A lone tryptophan sits among the strands of this site on a flowering-plant cytochrome P450, part of a largely hydrophobic surface that also takes in helices and the chain's final isoleucine. The binder is a nanobody, numbered sequentially like the target. All the structures and binding outcomes here are computed predictions, not measurements.

Target sequence: MFVAGVDTMSLTLEWAFSLLVNNPDKLHKARSEIDSHVQGHVLDDSDLTNLPYLHCIIHETLRLYPAAPLLLPHASSEDCTVGGYNIPRGTILFTNIWGIHRDPKVWEEPTTFIPERFEDVHGEREMGIKFSPFGVGRRSCPGAGMSMRMLPLALGTLIQCFEWERVGREQVEMDEHSTGVTMPKAMPLVAMCKPRSNMVNALSQI

Starting nanobody: DVQLQASGGGSVQAGGSLRLSCVASQNLSNFLFLGWYRQVPGSQRERVALILFFLILYAGSVEGRFTISRDNAKNSIYLQMNNLKPEDSAVYYCRAIGLGDYWGQGTQVTVSS

A model of the two together, with the target as the first chain:
């Protein structure tokens, strides 16, 4: 039984696995990528550059379920004009990246889980404002570099080492619960999980 | 850089109990594997207990007697050791594996018969 923790990386992992158990063809594709590039050991940081589809899954998960959907609020440091409006110093600004990431003018089938849409993209910076899971500009999330390394390591290890199945025949609930600046699932992920038989030896060596 | 500080070792008579603690310098959510290992001089380090998210593995020789746990608020990993035997005497090391692989400095456990 998998139960996600309370930090933002654990929230993203829970969303990613919820998406994958609802889309078993994408889960199988990720597993096949890992199995073909990582043999005889539990995957580690040095393997991650060989796993582009795993990274596509993470990007698409963050598009649909960003860790901070309104980003951290910022107060303007000076009076300024934006879009013809006078913005006094100290105005608190929010960015609705949940809405930007789901805009049908920007994304084809914006609510559908399609990791393949990121296969031809060479990094988050090429997407600009339309894909901003950690923000853009001077106030971007300070932990983005660590998260982009730890997320694929965690997700890849869990895919590599375990079989994952839904409990029953119904899809995992994908509703959000508003809790301030983060967006946890309204219903925690509950799934069947057991070690893969071909990973028993590799796990014993840890 | 990650540092792990192990403590809680000591001398105890057979049948007694000890609780080992390991404090990490980072949030425990930064790691995938958290564990306790032990080493008798002249032997290789052996795994005693391991946490991988929800999965907990124990060495057969300690199953039912030892319990590994974690407290994320305190960045701490624990090993509760009950019904200790002279064979449990060793230096105990905590380990955390994430992007890197980190070991504590060890804490001596001595069980007298």
């Amino acid at each position: 039984m998998f139960v996600a923790g309370v930090d933002t990386m654990s929230l993203t992992l829970e969303w990613a696995f919820s998406l994958l158990v609802n889309n078993p063809d994408k889960l199988h594709k990720a597993r096949s990528e890992i199995d073909s590039h990582v043999q005889g050991h539990v995957l580690d940081d040095s393997d991650l550059t060989n796993l582009p589809y795993l990274h596509c899954i993470i990007h698409e998960t963050l598009r649909l379920y960003p860790a901070a959907p309104l980003l951290l609020p910022h107060a303007s440091s000076e009076d300024c004009t934006v879009g013809g409006y006078n913005i006094p110093r100290g105005t608190i600004l929010f960015t609705n990246i949940w809405g930007i990431h789901r805009d049908p003018k920007v994304w084809e089938e914006p609510t559908t889980f399609i990791p393949e849409r990121f296969e031809d993209v060479h990094g988050e910076r090429e997407m600009g404002i339309k894909f901003s899971p950690f923000g853009v500009g001077r106030r971007s999330c300070p932990g983005a570099g660590m998260s982009m390394r730890m997320l694929p390591l965690a997700l890849g290890t869990l895919i590599q080492c375990f079989e994952w199945e839904r409990v029953g025949r119904e899809q995992v609930e994908m509703d959000e619960h508003s809790t301030g600046v983060t967006m946890p699932k309204a219903m925690p992920l509950v799934a069947m999980c057991k070690p893969r038989s071909n990973m028993v030896n590799a796990l014993s060596q840890i | 850089d990650v540092q792990l500080q192990a403590s809680g070792g000591g001398s105890v008579q057979a049948g007694g109990s000890l609780r080992l603690s390991c404090v990490a310098s980072q949030n425990l959510s930064n790691f995938l594997f958290l564990g306790w290992y032990r080493q008798v001089p002249g032997s290789q380090r052996e795994r005693v207990a391991l946490i991988l998210f929800f999965l907990i593995l124990y060495a057969g020789s300690v199953e039912g007697r030892f319990t590994i746990s974690r407290d994320n608020a305190k960045n701490s990993i624990y090993l509760q050791m009950n019904n200790l035997k002279p064979e449990d005497s060793a230096v105990y090391y905590c380990r955390a594996i994430g992007l890197g692989d980190y070991w504590g400095q060890g804490t001596q456990v001595t069980v007298s018969s």

At the outset, the binder's CDR2 lays L52, F53, F54 and L55 across a patch including target L158, F162 and W164. L32 in CDR1 and L99 in CDR3 meet the helix bearing target L153, while binder F33, Y37, L50 and I97 gather around the target's terminal I206. This design is the first baseline.

Problem: What happens with F33P in CDR1, F54L in CDR2 and G98V in CDR3?

Solution: The modelled interaction holds roughly level, and the baseline stays. Binder P33 gives up target V42, T157 and I206, V98 finds no lasting partner, and L54 leaves the strands for target L13 and L158. The nanobody shifts, bringing its F31 against target M9, S10 and L13, which may offset the losses.

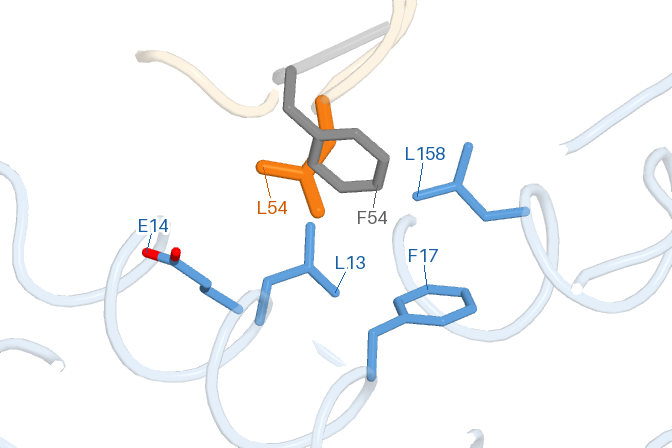
F54L near target L13, F17 and L158, with the old binder laid onto the new pose; the old side chain is gray, the new orange and the target blue. Here and below, any dashes link polar atoms that lie close in one sampled model; the discussion ignores those that don't recur across predictions.

Problem: How does a mutant with F54N, I97L and L99F fare?

Solution: The modelled interaction gets much weaker, with no reliable placement. Binder F54 had lain against target F2, F162, W164 and C193, a greasy patch where a polar amide seems ill suited. But I97, on target I206, and L99, on the helix, change too, so the blame cannot be assigned.

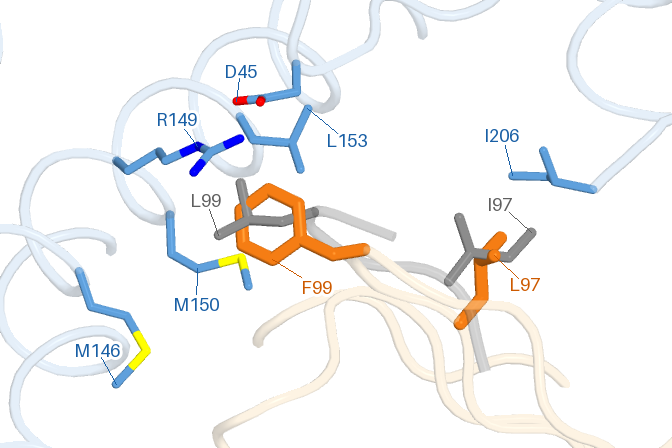
L99F and I97L with target M146, M150, L153 and I206.

Problem: What does S29Y do in CDR1?

Solution: Little changes in predicted strength, so the serine stays. Tyrosine keeps the hydrogen bond to target D7 and also rests against that residue, while binder L99 loses target L153.

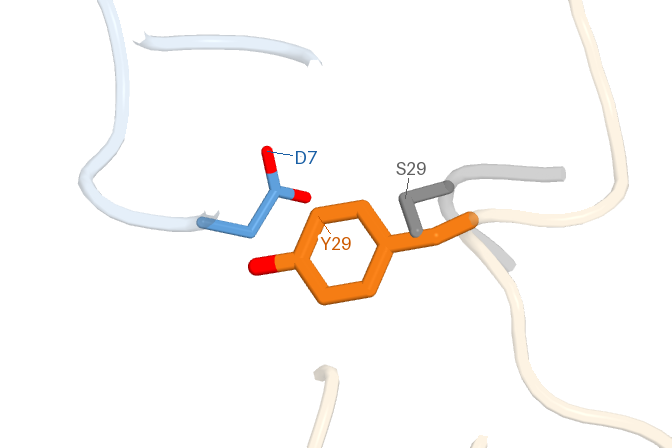
S29Y beside target D7.

Problem: What follows when F53D puts a charge into CDR2?

Solution: The modelled interaction is essentially unchanged, and the baseline stands. The phenylalanine touched target L13 and L158; aspartate keeps L13 and hydrogen-bonds to target S10. The pose shifts and binder L52 takes over target L158, suggesting that neighbours can cover for the missing ring.

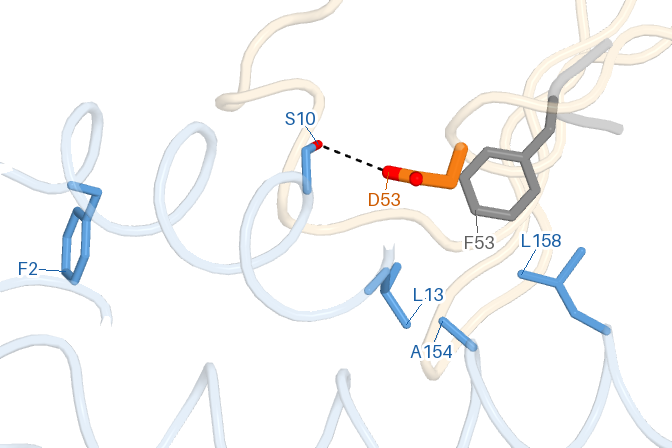
F53D among target S10, L13 and L158.

Problem: What comes of R95V, I97Y and G98F together in CDR3?

Solution: A weaker modelled interaction results, and the binder's position is uncertain. Binder I97 had rested on target I206, which R95 only grazed, while G98 skimmed target L153. Two new rings might crowd the loop, though no replacement is tested alone.

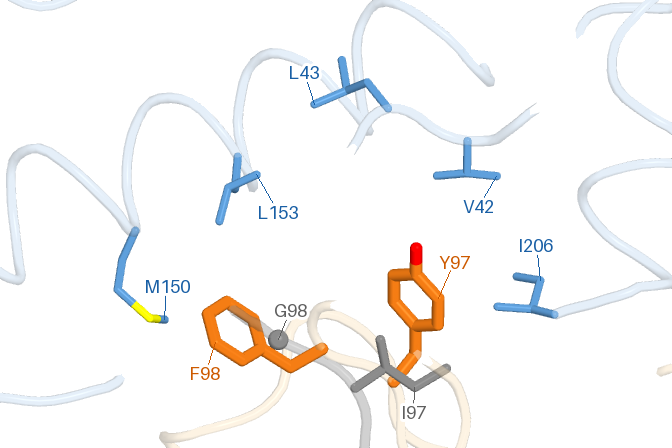
I97Y and G98F near target V42, L153 and I206.

Problem: Where do F31W, L32I and L52Y lead?

Solution: They weaken the modelled interaction sharply, leaving no dependable pose. Binder F31 was marginal, but L32 fitted against target L153, A154 and T157, and L52 against target F162. Altered branching or added bulk could spoil those fits.

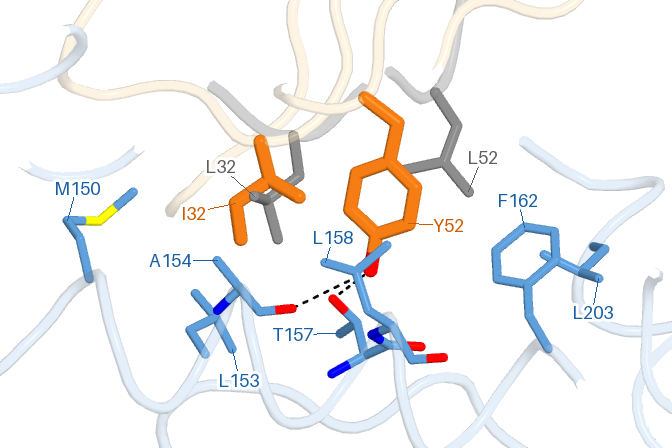
L52Y and L32I with target L153, A154, T157 and F162.

Problem: What about S29N by itself?

Solution: Predicted binding scarcely moves, and the replacement is set aside. Like tyrosine, asparagine hydrogen-bonds to target D7 and leans on it, while binder L99 again loses target L153. Exchanging one hydrogen-bond donor for another apparently adds little.

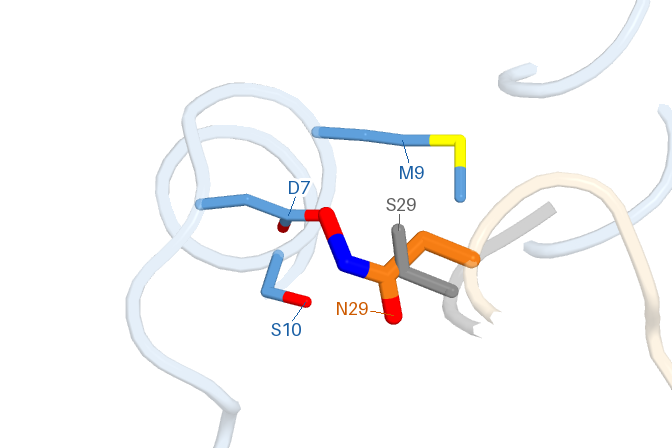
S29N near target D7, M9 and S10.

Problem: How does the site respond to L32F, F33Y and L50M?

Solution: The modelled interaction becomes far weaker, and no trustworthy arrangement emerges. Binder L32 sat on the helix at target A154, F33 bridged target V42, T157 and I206, and L50 touched I206. All three stay largely hydrophobic, so shape may matter as much as greasiness.

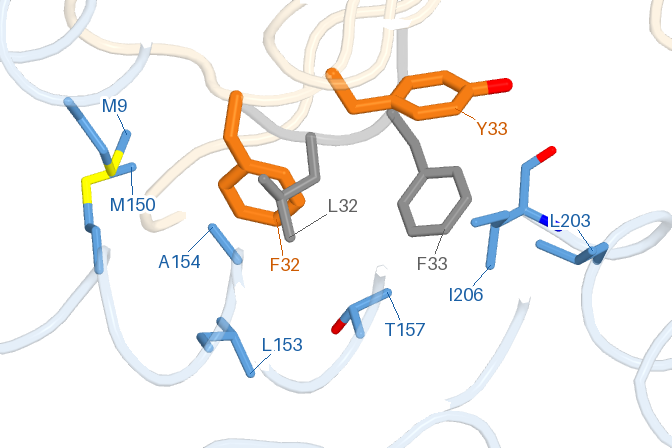
F33Y and L32F with target A154, T157 and I206.

Problem: What is the effect of L52V, F53L and L99P?

Solution: Much of the modelled interaction's strength goes, along with any settled pose. Smaller side chains now stand where binder L52 met target F162 and F53 met target L13 and L158. Proline also restricts the CDR3 backbone, so several causes are plausible.

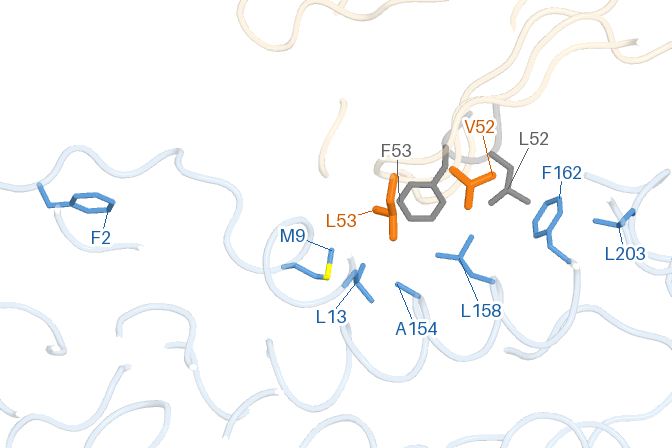
F53L and L52V near target L13, L158 and F162.

Problem: And a mutant carrying L52P, G98S and L99G?

Solution: Here the modelled interaction is far weaker, with the docking unresolved. Glycine removes the side chain that spanned target D45, M146, R149, M150 and L153. Proline may distort CDR2 beside target F162, and serine restricts a flexible position; their effects cannot be separated.

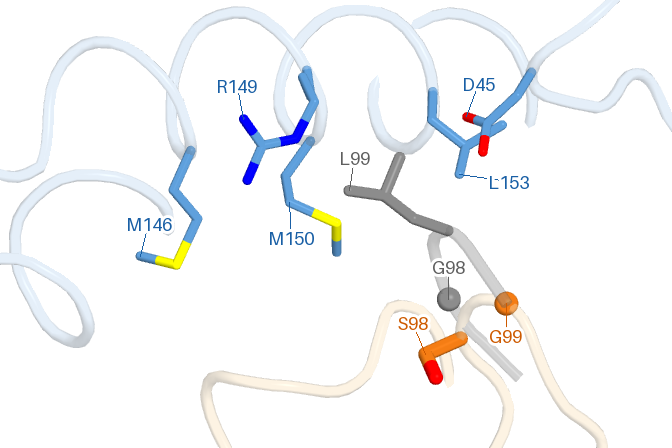
L99G and G98S with target M146, R149, M150 and L153.

Problem: What do S29V, F54V and G98F do in combination?

Solution: The modelled interaction gets weaker, and its geometry is in doubt. Binder V29 has no hydroxyl for target D7, V54 probably falls short of the aromatic patch, and F98 adds bulk where glycine skimmed target L153. Any of these could contribute.

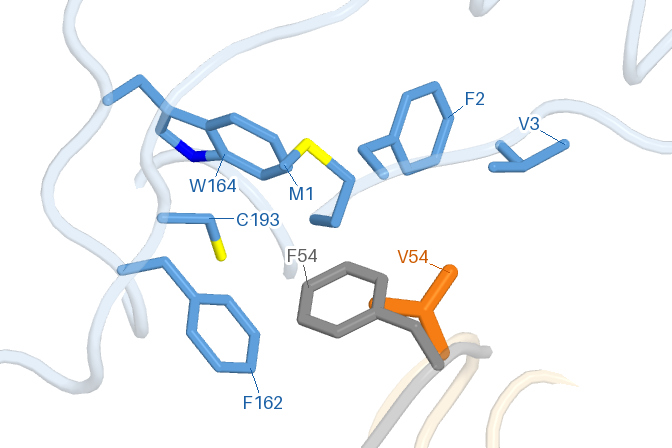
F54V near target F2, F162 and W164, with the mutant laid onto the earlier design's pose.

Problem: What happens with F53V, L55Y and L99T?

Solution: The modelled interaction gets stronger, and this mutant becomes the baseline. Binder Y55 keeps target F162 and extends to P195, while V53 retains target L158 but lets go of L13. T99 merely brushes the surface that leucine covered, and binder F33 loses target T157. Tyrosine's longer reach is a plausible source of the gain, though the three replacements arrive together.

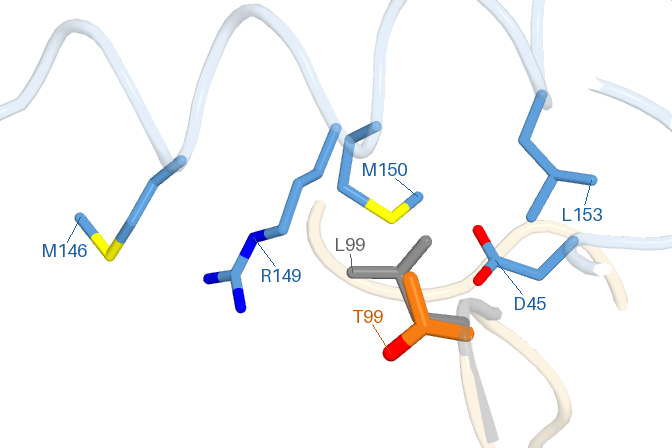
L99T with target D45, M146, R149, M150 and L153.

Problem: On this baseline, how do L50M, F54L and G98P perform?

Solution: They make the modelled interaction much weaker. Binder M50 still touches target I206, but L54 trades target F162, W164 and C193 for L158, and P98 has no lasting contact. Binder L32 loses target T157 as F33 regains it, and Y37 loses its packing against target I206. Leaving the strands may be costly, yet F54L was tolerated earlier in different company.

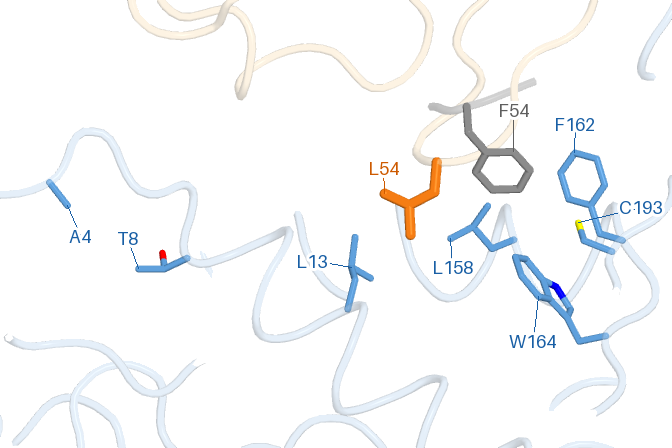
F54L among target L158, F162, W164 and C193.

Problem: What does L50R do beside the target's tail?

Solution: The modelled interaction is neither clearly stronger nor weaker, so leucine remains. Arginine preserves the contact with target I206 and hydrogen-bonds to the backbone of target L203. Binder R47 moves its own bond from that backbone to that of target S204, so the change looks mostly like a swap of partners.

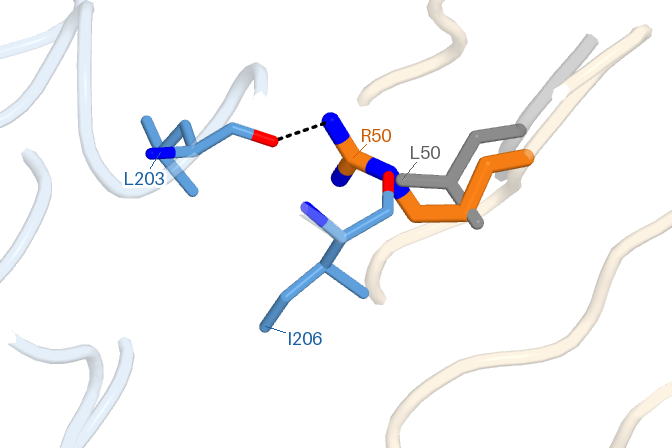
L50R beside target L203 and I206.

Problem: What about I97L, which only moves a branch point?

Solution: The modelled interaction weakens. In this baseline binder I97 only grazes target I206, and leucine makes no persistent contact; target C193 also passes from binder F54 to Y55. Such small differences do not readily explain the result, though isoleucine may help shape CDR3.

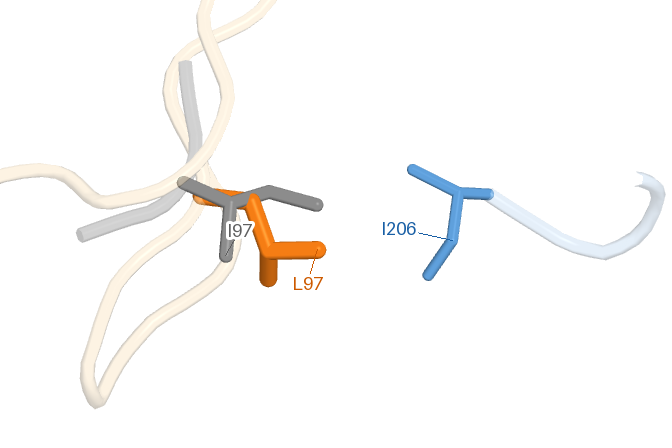
I97L near target I206.

Problem: What does removing a hydroxyl through Y55F do?

Solution: It gives a weaker modelled interaction, so tyrosine stays. The ring leaves target P195 and settles against L158, F162, W164 and C193. Binder F54 gains target L13 but loses W164, while binder F33 and L50 lose target V42 and I206, respectively. Perhaps the hydroxyl keeps this ring at the patch's edge, out of its neighbour's place.

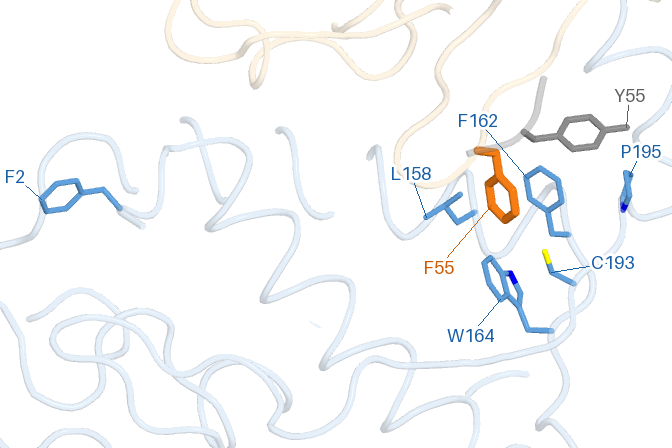
Y55F among target F162, W164, C193 and P195.

Problem: What does S29F bring to CDR1?

Solution: The modelled interaction grows stronger, and the replacement joins the baseline. By now binder S29 has no stable partner, whereas phenylalanine lies against target T8. Binder F33 also gains target L203, and Y55 gains target M199. The ring seems to add useful packing with no hydrogen bond left to sacrifice. The similar tyrosine made little difference on the starting design, so either the hydroxyl or the background may matter.

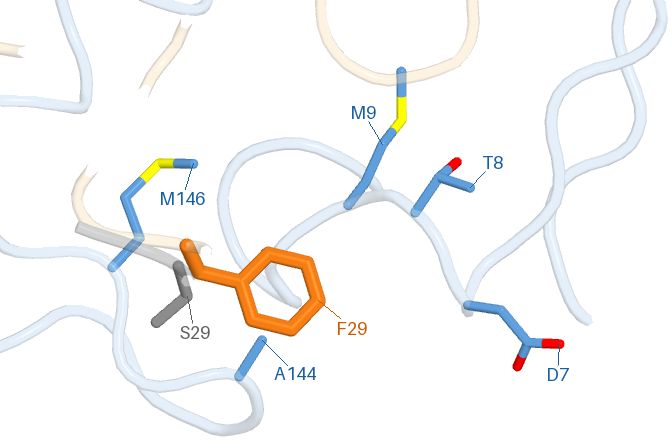
S29F near target D7, T8 and M9.

Problem: What results from L52K, R95W and I97W?

Solution: The modelled interaction gets far weaker, with no credible pose, and the baseline is kept. Lysine brings a charge to where binder L52 met target C161 and F162, and two tryptophans add bulk near target I206. Either could disrupt the fit.

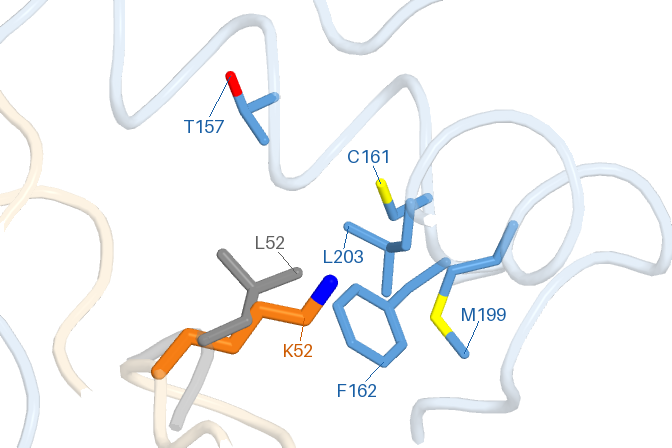
L52K near target C161 and F162, with the mutant laid onto the earlier design's pose.

The best design carries S29F, F53V, L55Y and L99T. Its modelled interaction is much stronger than the starting one, with moderate confidence in the predicted interface.

Final nanobody: DVQLQASGGGSVQAGGSLRLSCVASQNLFNFLFLGWYRQVPGSQRERVALILVFYILYAGSVEGRFTISRDNAKNSIYLQMNNLKPEDSAVYYCRAIGTGDYWGQGTQVTVSS

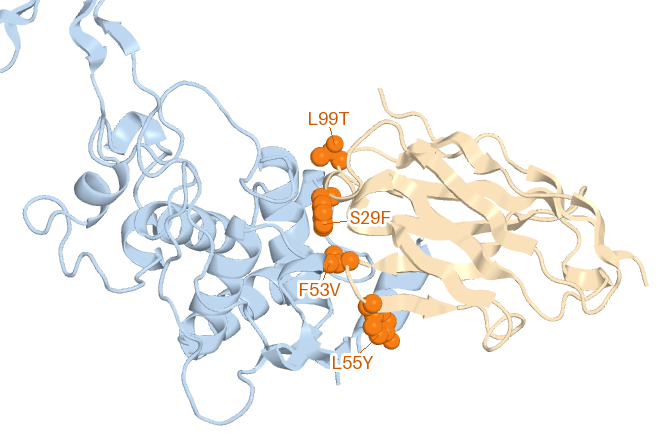
The final complex, with the target pale blue, the binder pale orange and side chains that differ from the start as orange spheres.

What, then, does this target want? The predictions favor a hydrophobic CDR2 over its strands: binder F54 against target F2, F162, W164 and C193, L52 against target C161 and F162, and tyrosine rather than phenylalanine at binder 55, reaching target P195 and M199. In CDR1 they favor F29 on target T8, with L32 retained on target A154 and T157. The target's tail is held by binder F33, L50 and I97, while framework Y37 and R47 hydrogen-bond to its backbone. Binder positions 53 and 99 can be as small as valine and threonine.

The predictions argue against I97L and Y55F, each unfavorable alone. More tentatively, since these changes came in groups, they discourage shrinking binder F54, altering L32 or L52, and crowding CDR3 with large rings.